# Substitutions in a minibinder against a phenazine biosynthesis-like protein

The target is phenazine biosynthesis-like domain-containing protein: MKLPIFTVDAFTAKAFHGNPAAVCLLENKLDEDMHQKIAREMNLSETAFIRKLHPTDNFTQSSCFGLRWFTPATEVPLCGHATLASAAVLFYKIKNVNSTLTFVTLSGELTARRAQDGIILDLPLYPTHPQDFHEVDDLIKTAIGDTLVQDIRYSPDTRKLLVRLSDTYKRSFLENLKVNTQNLLQVENTGKVKGLILTLKGEPGGQSQAFDFYSRYFAPWVGVAEDPVTGSAHAVLSSYWSQQLGKKDMHAFQCSCRGGELEISLRPDGRVDIRGGTAIVLEGTLTA

The starting design is an 83-residue minibinder: GKEEEIAALDEEQEEAEEELEKENEKIQKAFDKELDRLKKDDDADDDAYDRLFYAKLRAYGQYSNAMFQIRYTFYKLKKAVRQ

Computed backbone of the complex, before any changes:
């Protein structure tokens, strides 16, 4: 069969930065095992599959679609950057007529809105809880050695472990930190942790181009050593940093080698708006 | 012995955590009372409620950081006793 397929760099206006995702349009149902096989073949952070919900839907006129996301190793319940990429394909390549798209996903309904300077995702906001050191001390020491830690939180909804580095560190420390992802599956193999968030408090206000916080994200448990820019991790980071900074609007930077910017706005209804740019890099046809 | 030292540390930790929790409850209740007042005030600035709500979140964030430091400090102390 032949499937339309795209690659999109998410959370960046420039090609070859941000987080690449594959986006596949499903006119008809795809065999269940084929999703994972295609994602493995594409070998990007995630491959997204956009499907019609009703036989009368079409990708130009409909406002509501099914959306699923796969790493090369497994399906994930939420992926912000691949959702952003999916909306970009629909808005910019397919020329969908709507200004708002709704995606039906494993994490519920998500919306993506066209904005002047990017696309706004409507994502869940996931709380964090204090995390007992006994359960994660070996994991953290394996990952980052003797790096000073200021706080440790866990998101049970997403199974992400959040580790805040000491406020004494600068952005460049996080950027250059060597993180041991090779041995993390050996240390944590119970299924509790599916992602490790390293985060750092940003610069005090009053500095031009200052970010409120920085992050890096590692998910070897789902087949991704380091993810360049992780929208779904920001559903967790937003909850944490909003509480820590007392702010509803935040500017974030994920400090991978590709880098990425996220604009965050907490909503009164308990969800979060995350805005990012996109660059569509590749368009073609997948032959299966 | 070591068991008695651990038990003393456990009690000391519990006391520190309880004191911090009571302080946070007092602070959070004070914020909730003022938020209720602003919600009922037809003349209140729309942004006033939001500013106070996020101040409440920041106060909780400060509490949670202090709680982490208590737990981490006593974790290290108890680990040193067991070695």
């Amino acid at each position: 069969m032949k499937l339309p397929i795209f690659t999109v760099d998410a959370f960046t206006a420039k090609a070859f930065h941000g987080n690449p995702a594959a986006v596949c349009l499903l006119e008809n149902k795809l065999d269940e095992d084929m999703h994972q096989k295609i994602a493995r073949e594409m070998n990007l952070s995630e491959t997204a599959f956009i499907r019609k919900l009703h036989p009368t839907d079409n990708f130009t006129q409909s406002s509501c679609f099914g959306l699923r996301w796969f790493t090369p190793a497994t399906e994930v319940p939420l992926c912000g950057h691949a959702t952003l990429a999916s909306a970009a394909v629909l808005f910019y390549k397919i020329k969908n007529v709507n200004s708002t798209l709704t995606f039906v996903t494993l994490s519920g309904e998500l919306t993506a809105r066209r904005a002047q300077d990017g696309i706004i995702l409507d994502l869940p906001l996931y709380p964090t809880h204090p995390q007992d050191f006994h359960e994660v001390d070996d994991l953290i020491k394996t990952a980052i050695g003797d790096t000073l830690v200021q706080d440790i939180r866990y998101s049970p909804d997403t199974r992400k472990l959040l580790v805040r580095l000491s406020d004494t560190y600068k952005r460049s420390f996080l950027e250059n930190l060597k993180v041991n992802t090779q041995n993390l599956l050996q240390v944590e193999n119970t299924g509790k942790v599916k992602g490790l968030i390293l985060t750092l408090k940003g610069e005090p206000g009053g500095q031009s181009q200052a970010f409120d916080f920085y992050s890096r994200y590692f998910a070897p448990w789902v087949g991704v050593a380091e993810d360049p820019v992780t929208g779904s991790a920001h559903a967790v980071l937003s909850s944490y940093w909003s509480q820590q900074l007392g702010k509803k609007d935040m500017h974030a930077f994920q400090c991978s080698c590709r880098g990425g910017e996220l604009e965050i706005s907490l909503r009164p209804d308990g969800r979060v708006d995350i805005r990012g740019g996109t660059a569509i890099v590749l368009e073609g046809t997948l032959t299966a | 012995g070591k068991e008695e030292e651990i038990a003393a540390l456990d009690e000391e930790q519990e006391e520190a955590e309880e004191e911090l929790e009571k302080e946070n409850e007092k602070i959070q209740k004070a914020f909730d009372k003022e938020l209720d007042r602003l919600k009922k005030d037809d003349d209140a600035d729309d942004d006033a409620y939001d500013r106070l709500f996020y101040a409440k979140l920041r106060a909780y964030g400060q509490y949670s950081n202090a709680m982490f430091q208590i737990r981490y400090t006593f974790y290290k102390l108890k680990k040193a006793v067991r070695q």

The binder lays its second helix across a site that combines the target's aromatic F133, acidic D137, a stretch from V149 to R153, and a helix end and loop from Y240 to K248. All structures and binding outcomes here are computed predictions, with no measurements behind them.

Every substitution is in the binder, and residues numbered above 83 belong to the target. Each variant is compared with the parent sequence, meaning the best design so far.

## D to V at position 50, R to P at 58, S to Y at 64, Y to F at 75

This variant ranks worse than the parent sequence. V50 gives up the salt bridge to target K248. P58 still lies against L245 and G246 but loses the backbone hydrogen bond to Q243. Y64 only grazes R153, where serine made a hydrogen bond, and F75 keeps its packing but cannot hydrogen-bond to D137. Binder Y72 picks up a bond to D137, yet the lost polar contacts plausibly outweigh it.

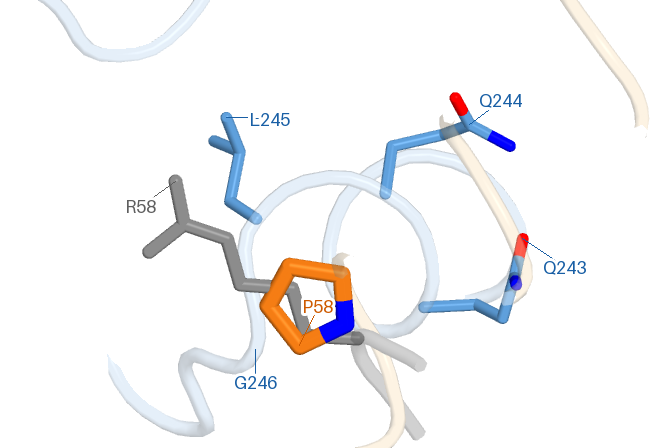
R to P at position 58 near target Q243 to G246, with the old side chain gray, the new one orange and the target blue. Throughout, dashed lines are the polar contacts of just the one model drawn; a bond that most other predictions lack is treated as absent in the text.

## L to V at position 57, G to A at 61, N to Q at 65, F to N at 68

Together these rank far lower, with no reliable placement of the binder. Positions 57, 61 and 65 originally make only glancing contact, whereas F68 packs against target F133, Q150, D151 and I152. Trading that ring for a small amide is a likely cost, though its share cannot be separated.

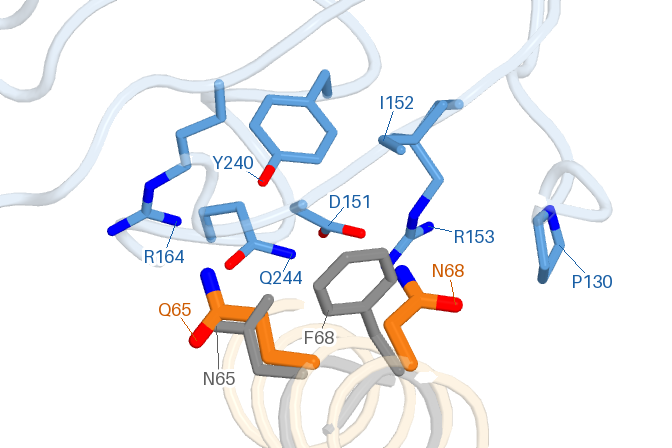
F to N at position 68 and N to Q at 65, overlaid on the parent pose near target D151, I152, R153 and Q244.

## Y to L at position 54, F to L at 68, Q to H at 69, Y to F at 72

The set is predicted to be severely damaging, and the complex becomes uncertain. It removes the Y54 ring from target G246 to K248 and the F68 ring from beside F133. It also alters Q69, which bonds to the Q150 backbone, and Y72, which rests on F133. No single culprit can be named.

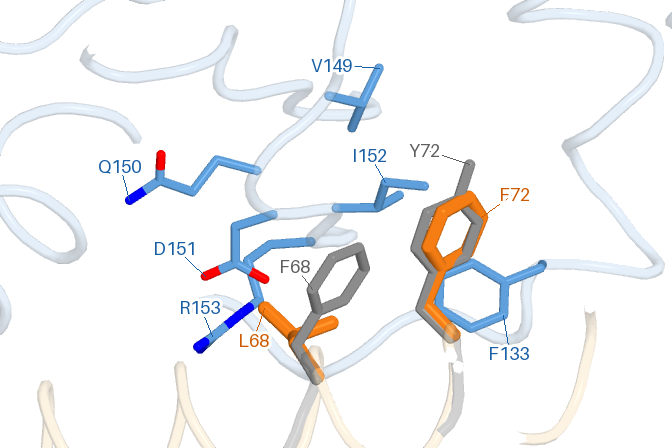
F to L at position 68 and Y to F at 72, overlaid on the parent pose near target F133 and V149 to R153.

## Y to V at position 75

Valine ranks far worse and yields no dependable pose. Y75 covers target F133 and H134 while its hydroxyl bonds to D137. A short, branched side chain probably lacks the reach for either job.

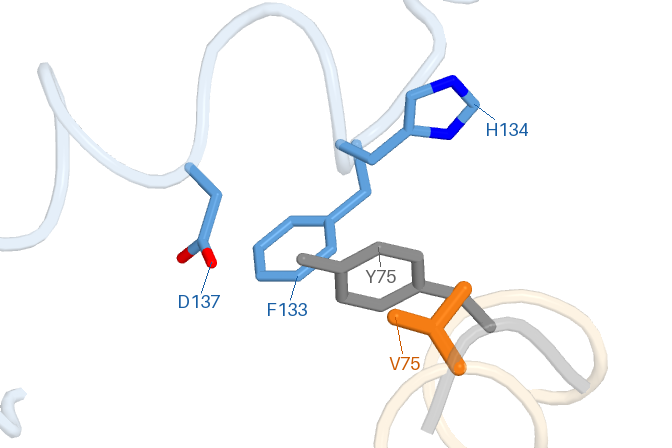
Y to V at position 75, with target F133, H134 and D137.

## L to I at position 57

This substitution is predicted to diminish binding sharply, leaving the docking unresolved. L57 only brushes target S242 and Q243, so contacts do not explain the drop. Branching close to the backbone may sit badly at this point in the helix.

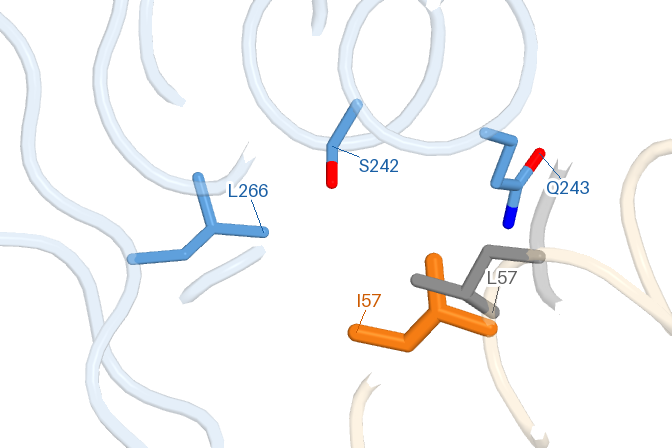
L to I at position 57, with target S242, Q243 and L266.

## Y to F at position 54

Phenylalanine is predicted to be tolerated, ranking about level with the parent sequence. The pose shifts, and the ring moves from target G246, K247 and K248 to K248 and L266. Binder D50 loses its salt bridge, but D50 and F53 now pack against P268, and Y60 bonds to H129. These gains may offset the losses.

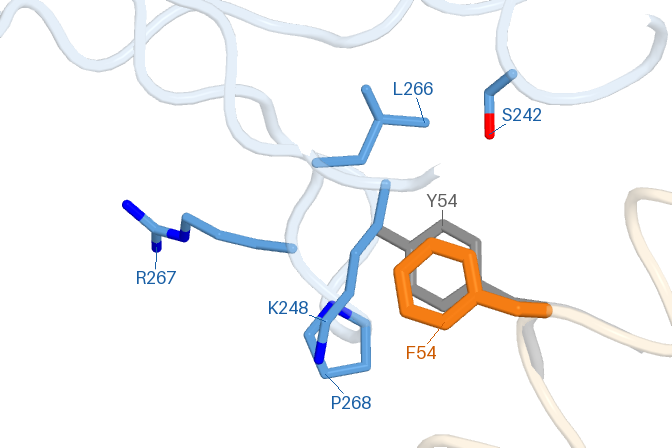
Y to F at position 54, with the old binder overlaid on the new pose near target K248, L266 and P268.

## G to R at position 61

The variant ranks far lower and has no trustworthy pose. G61 lies just against target Q243 and Q244. Glycine probably lets the helix approach closely here, with little room for arginine.

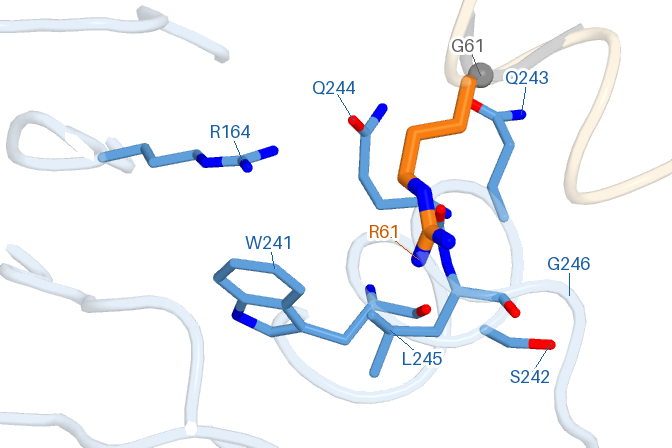
G to R at position 61, overlaid on the parent pose near target R164, Q243 and Q244.

## F to Y at position 68

Tyrosine is predicted to be highly damaging, and no convincing complex forms. F68 nestles among target F133 and Q150 to I152. The added hydroxyl may crowd that space or be buried without a partner.

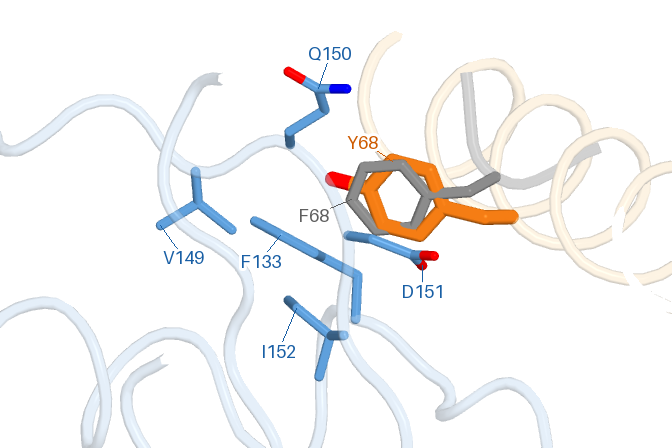
F to Y at position 68, with target F133 and V149 to I152.

## Y to R at position 54, G to A at 61, F to L at 68, R to E at 71

This combination ranks far worse, again without a settled pose. R54 would put positive charge near target K247 and K248, and A61 adds bulk near Q244. L68 and E71 replace side chains that pack on F133. Any of these could contribute.

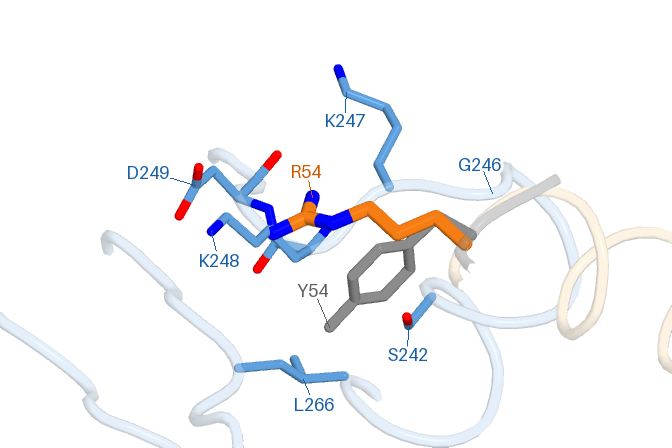
Y to R at position 54, overlaid on the parent pose near target G246, K247 and K248.

## S to E at position 64

Glutamate is predicted to boost binding greatly. Serine offered target R153 a hydrogen bond, while the longer, negative E64 forms a salt bridge with it and also bonds to Q243. Tying these two parts of the site together likely explains the gain. This variant becomes the parent sequence.

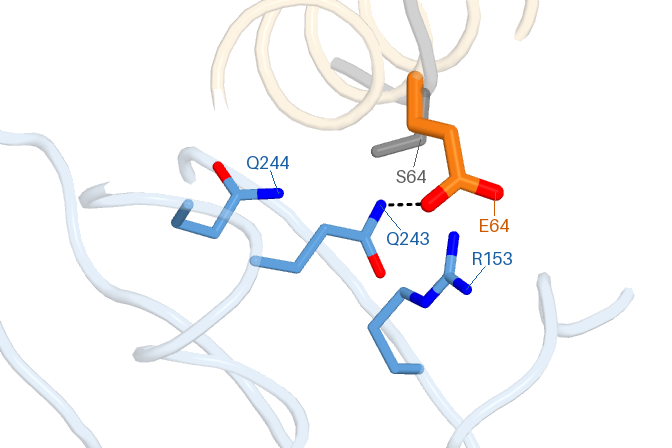
S to E at position 64, with target R153, Q243 and Q244.

## Y to K at position 72

The ranking is essentially unchanged. K72 still packs on target F133, presumably through its long carbon chain, and adds a hydrogen bond to the V149 backbone. Meanwhile binder N65 swaps Q150 for R153 and Q244, and G61 loses its backbone bond to Q244. The parent sequence keeps tyrosine.

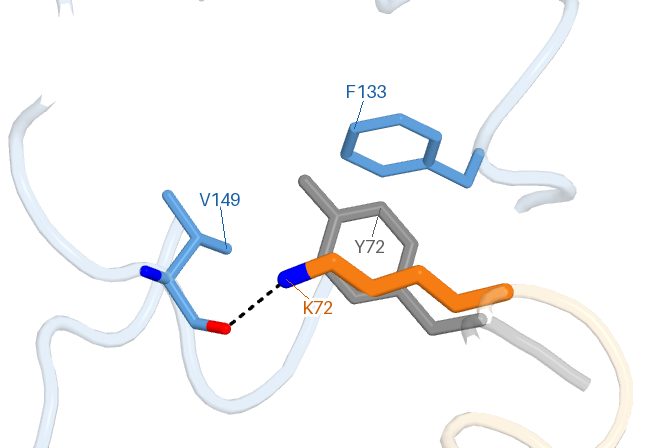
Y to K at position 72, with target F133 and V149.

## R to S at position 58

Serine is predicted to be tolerated, with about the same rank. It exchanges arginine's packing on target L245 and G246 for a hydrogen bond to the Q244 backbone, so positive charge seems unnecessary here. The substitution is not carried forward.

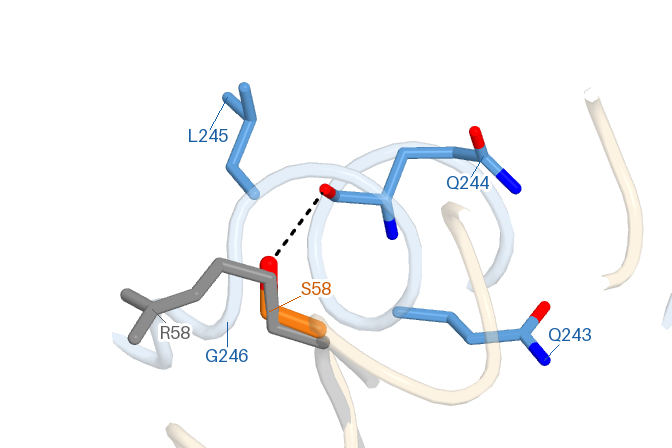
R to S at position 58, with target Q243 to G246.

## Y to E at position 60

This variant ranks better. Both side chains only skim target Q243, so direct contact does not account for it. Binder N65 gains a hydrogen bond to D151, which may reflect a small adjustment in fit. E60 joins E64 in the parent sequence.

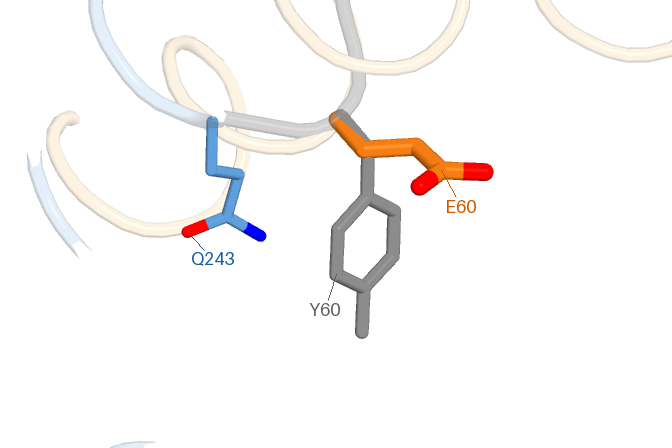
Y to E at position 60, with target Q243.

## D to N at position 50, E to I at 60, E to I at 64, Y to F at 75

These are predicted to diminish binding heavily, and the binder's position is no longer clear. They remove the charges that pair with target K248 and R153, the hydroxyl that bonds to D137, and the recently added E60. The losses probably compound.

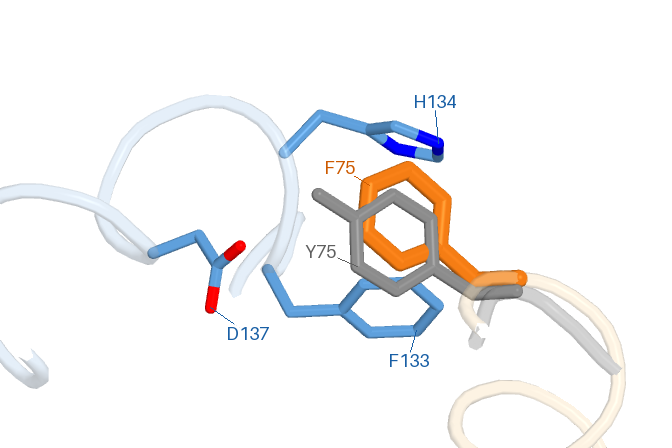
Y to F at position 75, overlaid on the parent pose near target F133, H134 and D137.

## Y to L at position 75

Leucine ranks lower. It keeps the packing on target F133 and H134 but loses all contact with D137, and binder R71 comes off F133. The penalty is milder than valine's on the earlier parent sequence, suggesting that reach matters along with the hydroxyl.

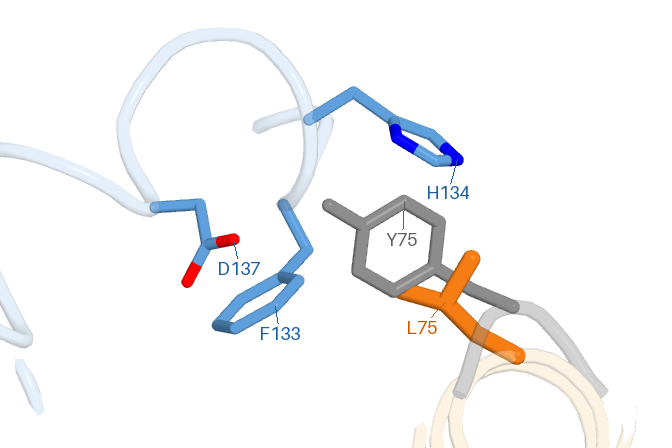
Y to L at position 75, with target F133, H134 and D137.

## D to N at position 50

Asparagine is predicted to be damaging. The salt bridge to target K248 disappears, and no lasting contact replaces it. Since the side chains are similar in size, charge appears to be what counts in this pose.

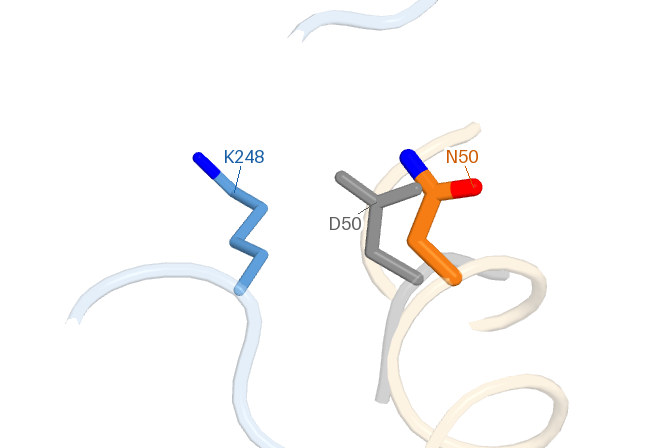
D to N at position 50, with target K248.

## L to E at position 57, N to T at 65, Y to K at 72, T to I at 73

The combination is predicted to be advantageous and is kept. E57 only grazes target Q243, where leucine had been packing. T65 gives up asparagine's bonds to Q150 but packs on D151 and bonds to both D151 and Q244. K72 packs on F133 and bonds to the V149 backbone, while I73 stays out of steady contact. Binder K76 replaces R71 against F133. Lysine at 72 was neutral by itself earlier, and the gain cannot be assigned to any one substitution.

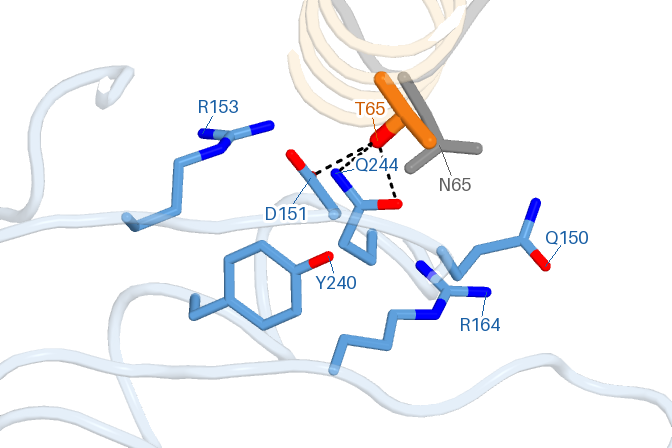
N to T at position 65, with target Q150, D151, R153 and Q244.

## What the target wants from a binder

The best design carries E57, E60, E64, T65, K72 and I73. It ranks far higher than the start, and its interface is predicted with confidence.

Its sequence is: GKEEEIAALDEEQEEAEEELEKENEKIQKAFDKELDRLKKDDDADDDAYDRLFYAKERAEGQYETAMFQIRKIFYKLKKAVRQ

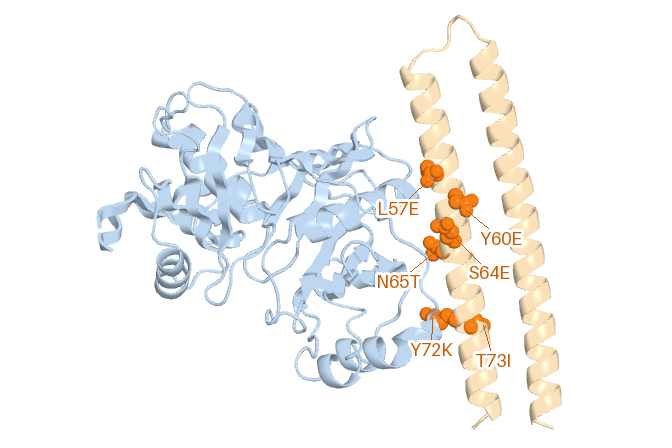
The final complex, with the target pale blue, the binder pale orange and the substituted side chains as orange spheres.

The predictions favor a helix with phenylalanine at binder position 68, set between target F133 and V149 to I152, and tyrosine at 75, covering F133 and H134 while bonding to D137. They also favor opposite charges: glutamate at 64 for target R153, the largest gain from a single substitution, and aspartate at 50 for K248. Binder K79 pairs with D137, though it is never varied.

Around these anchors, the modelled interface suits glycine at 61, glutamate at 60 and polar side chains at 65 and 69. There is some freedom at 54 (tyrosine or phenylalanine), 58 (arginine or serine) and 72 (tyrosine or lysine).

The predictions argue against replacing F68, even with tyrosine, and against aliphatic side chains at 75, a bulky residue at 61, isoleucine at 57 or losing the charge at 50.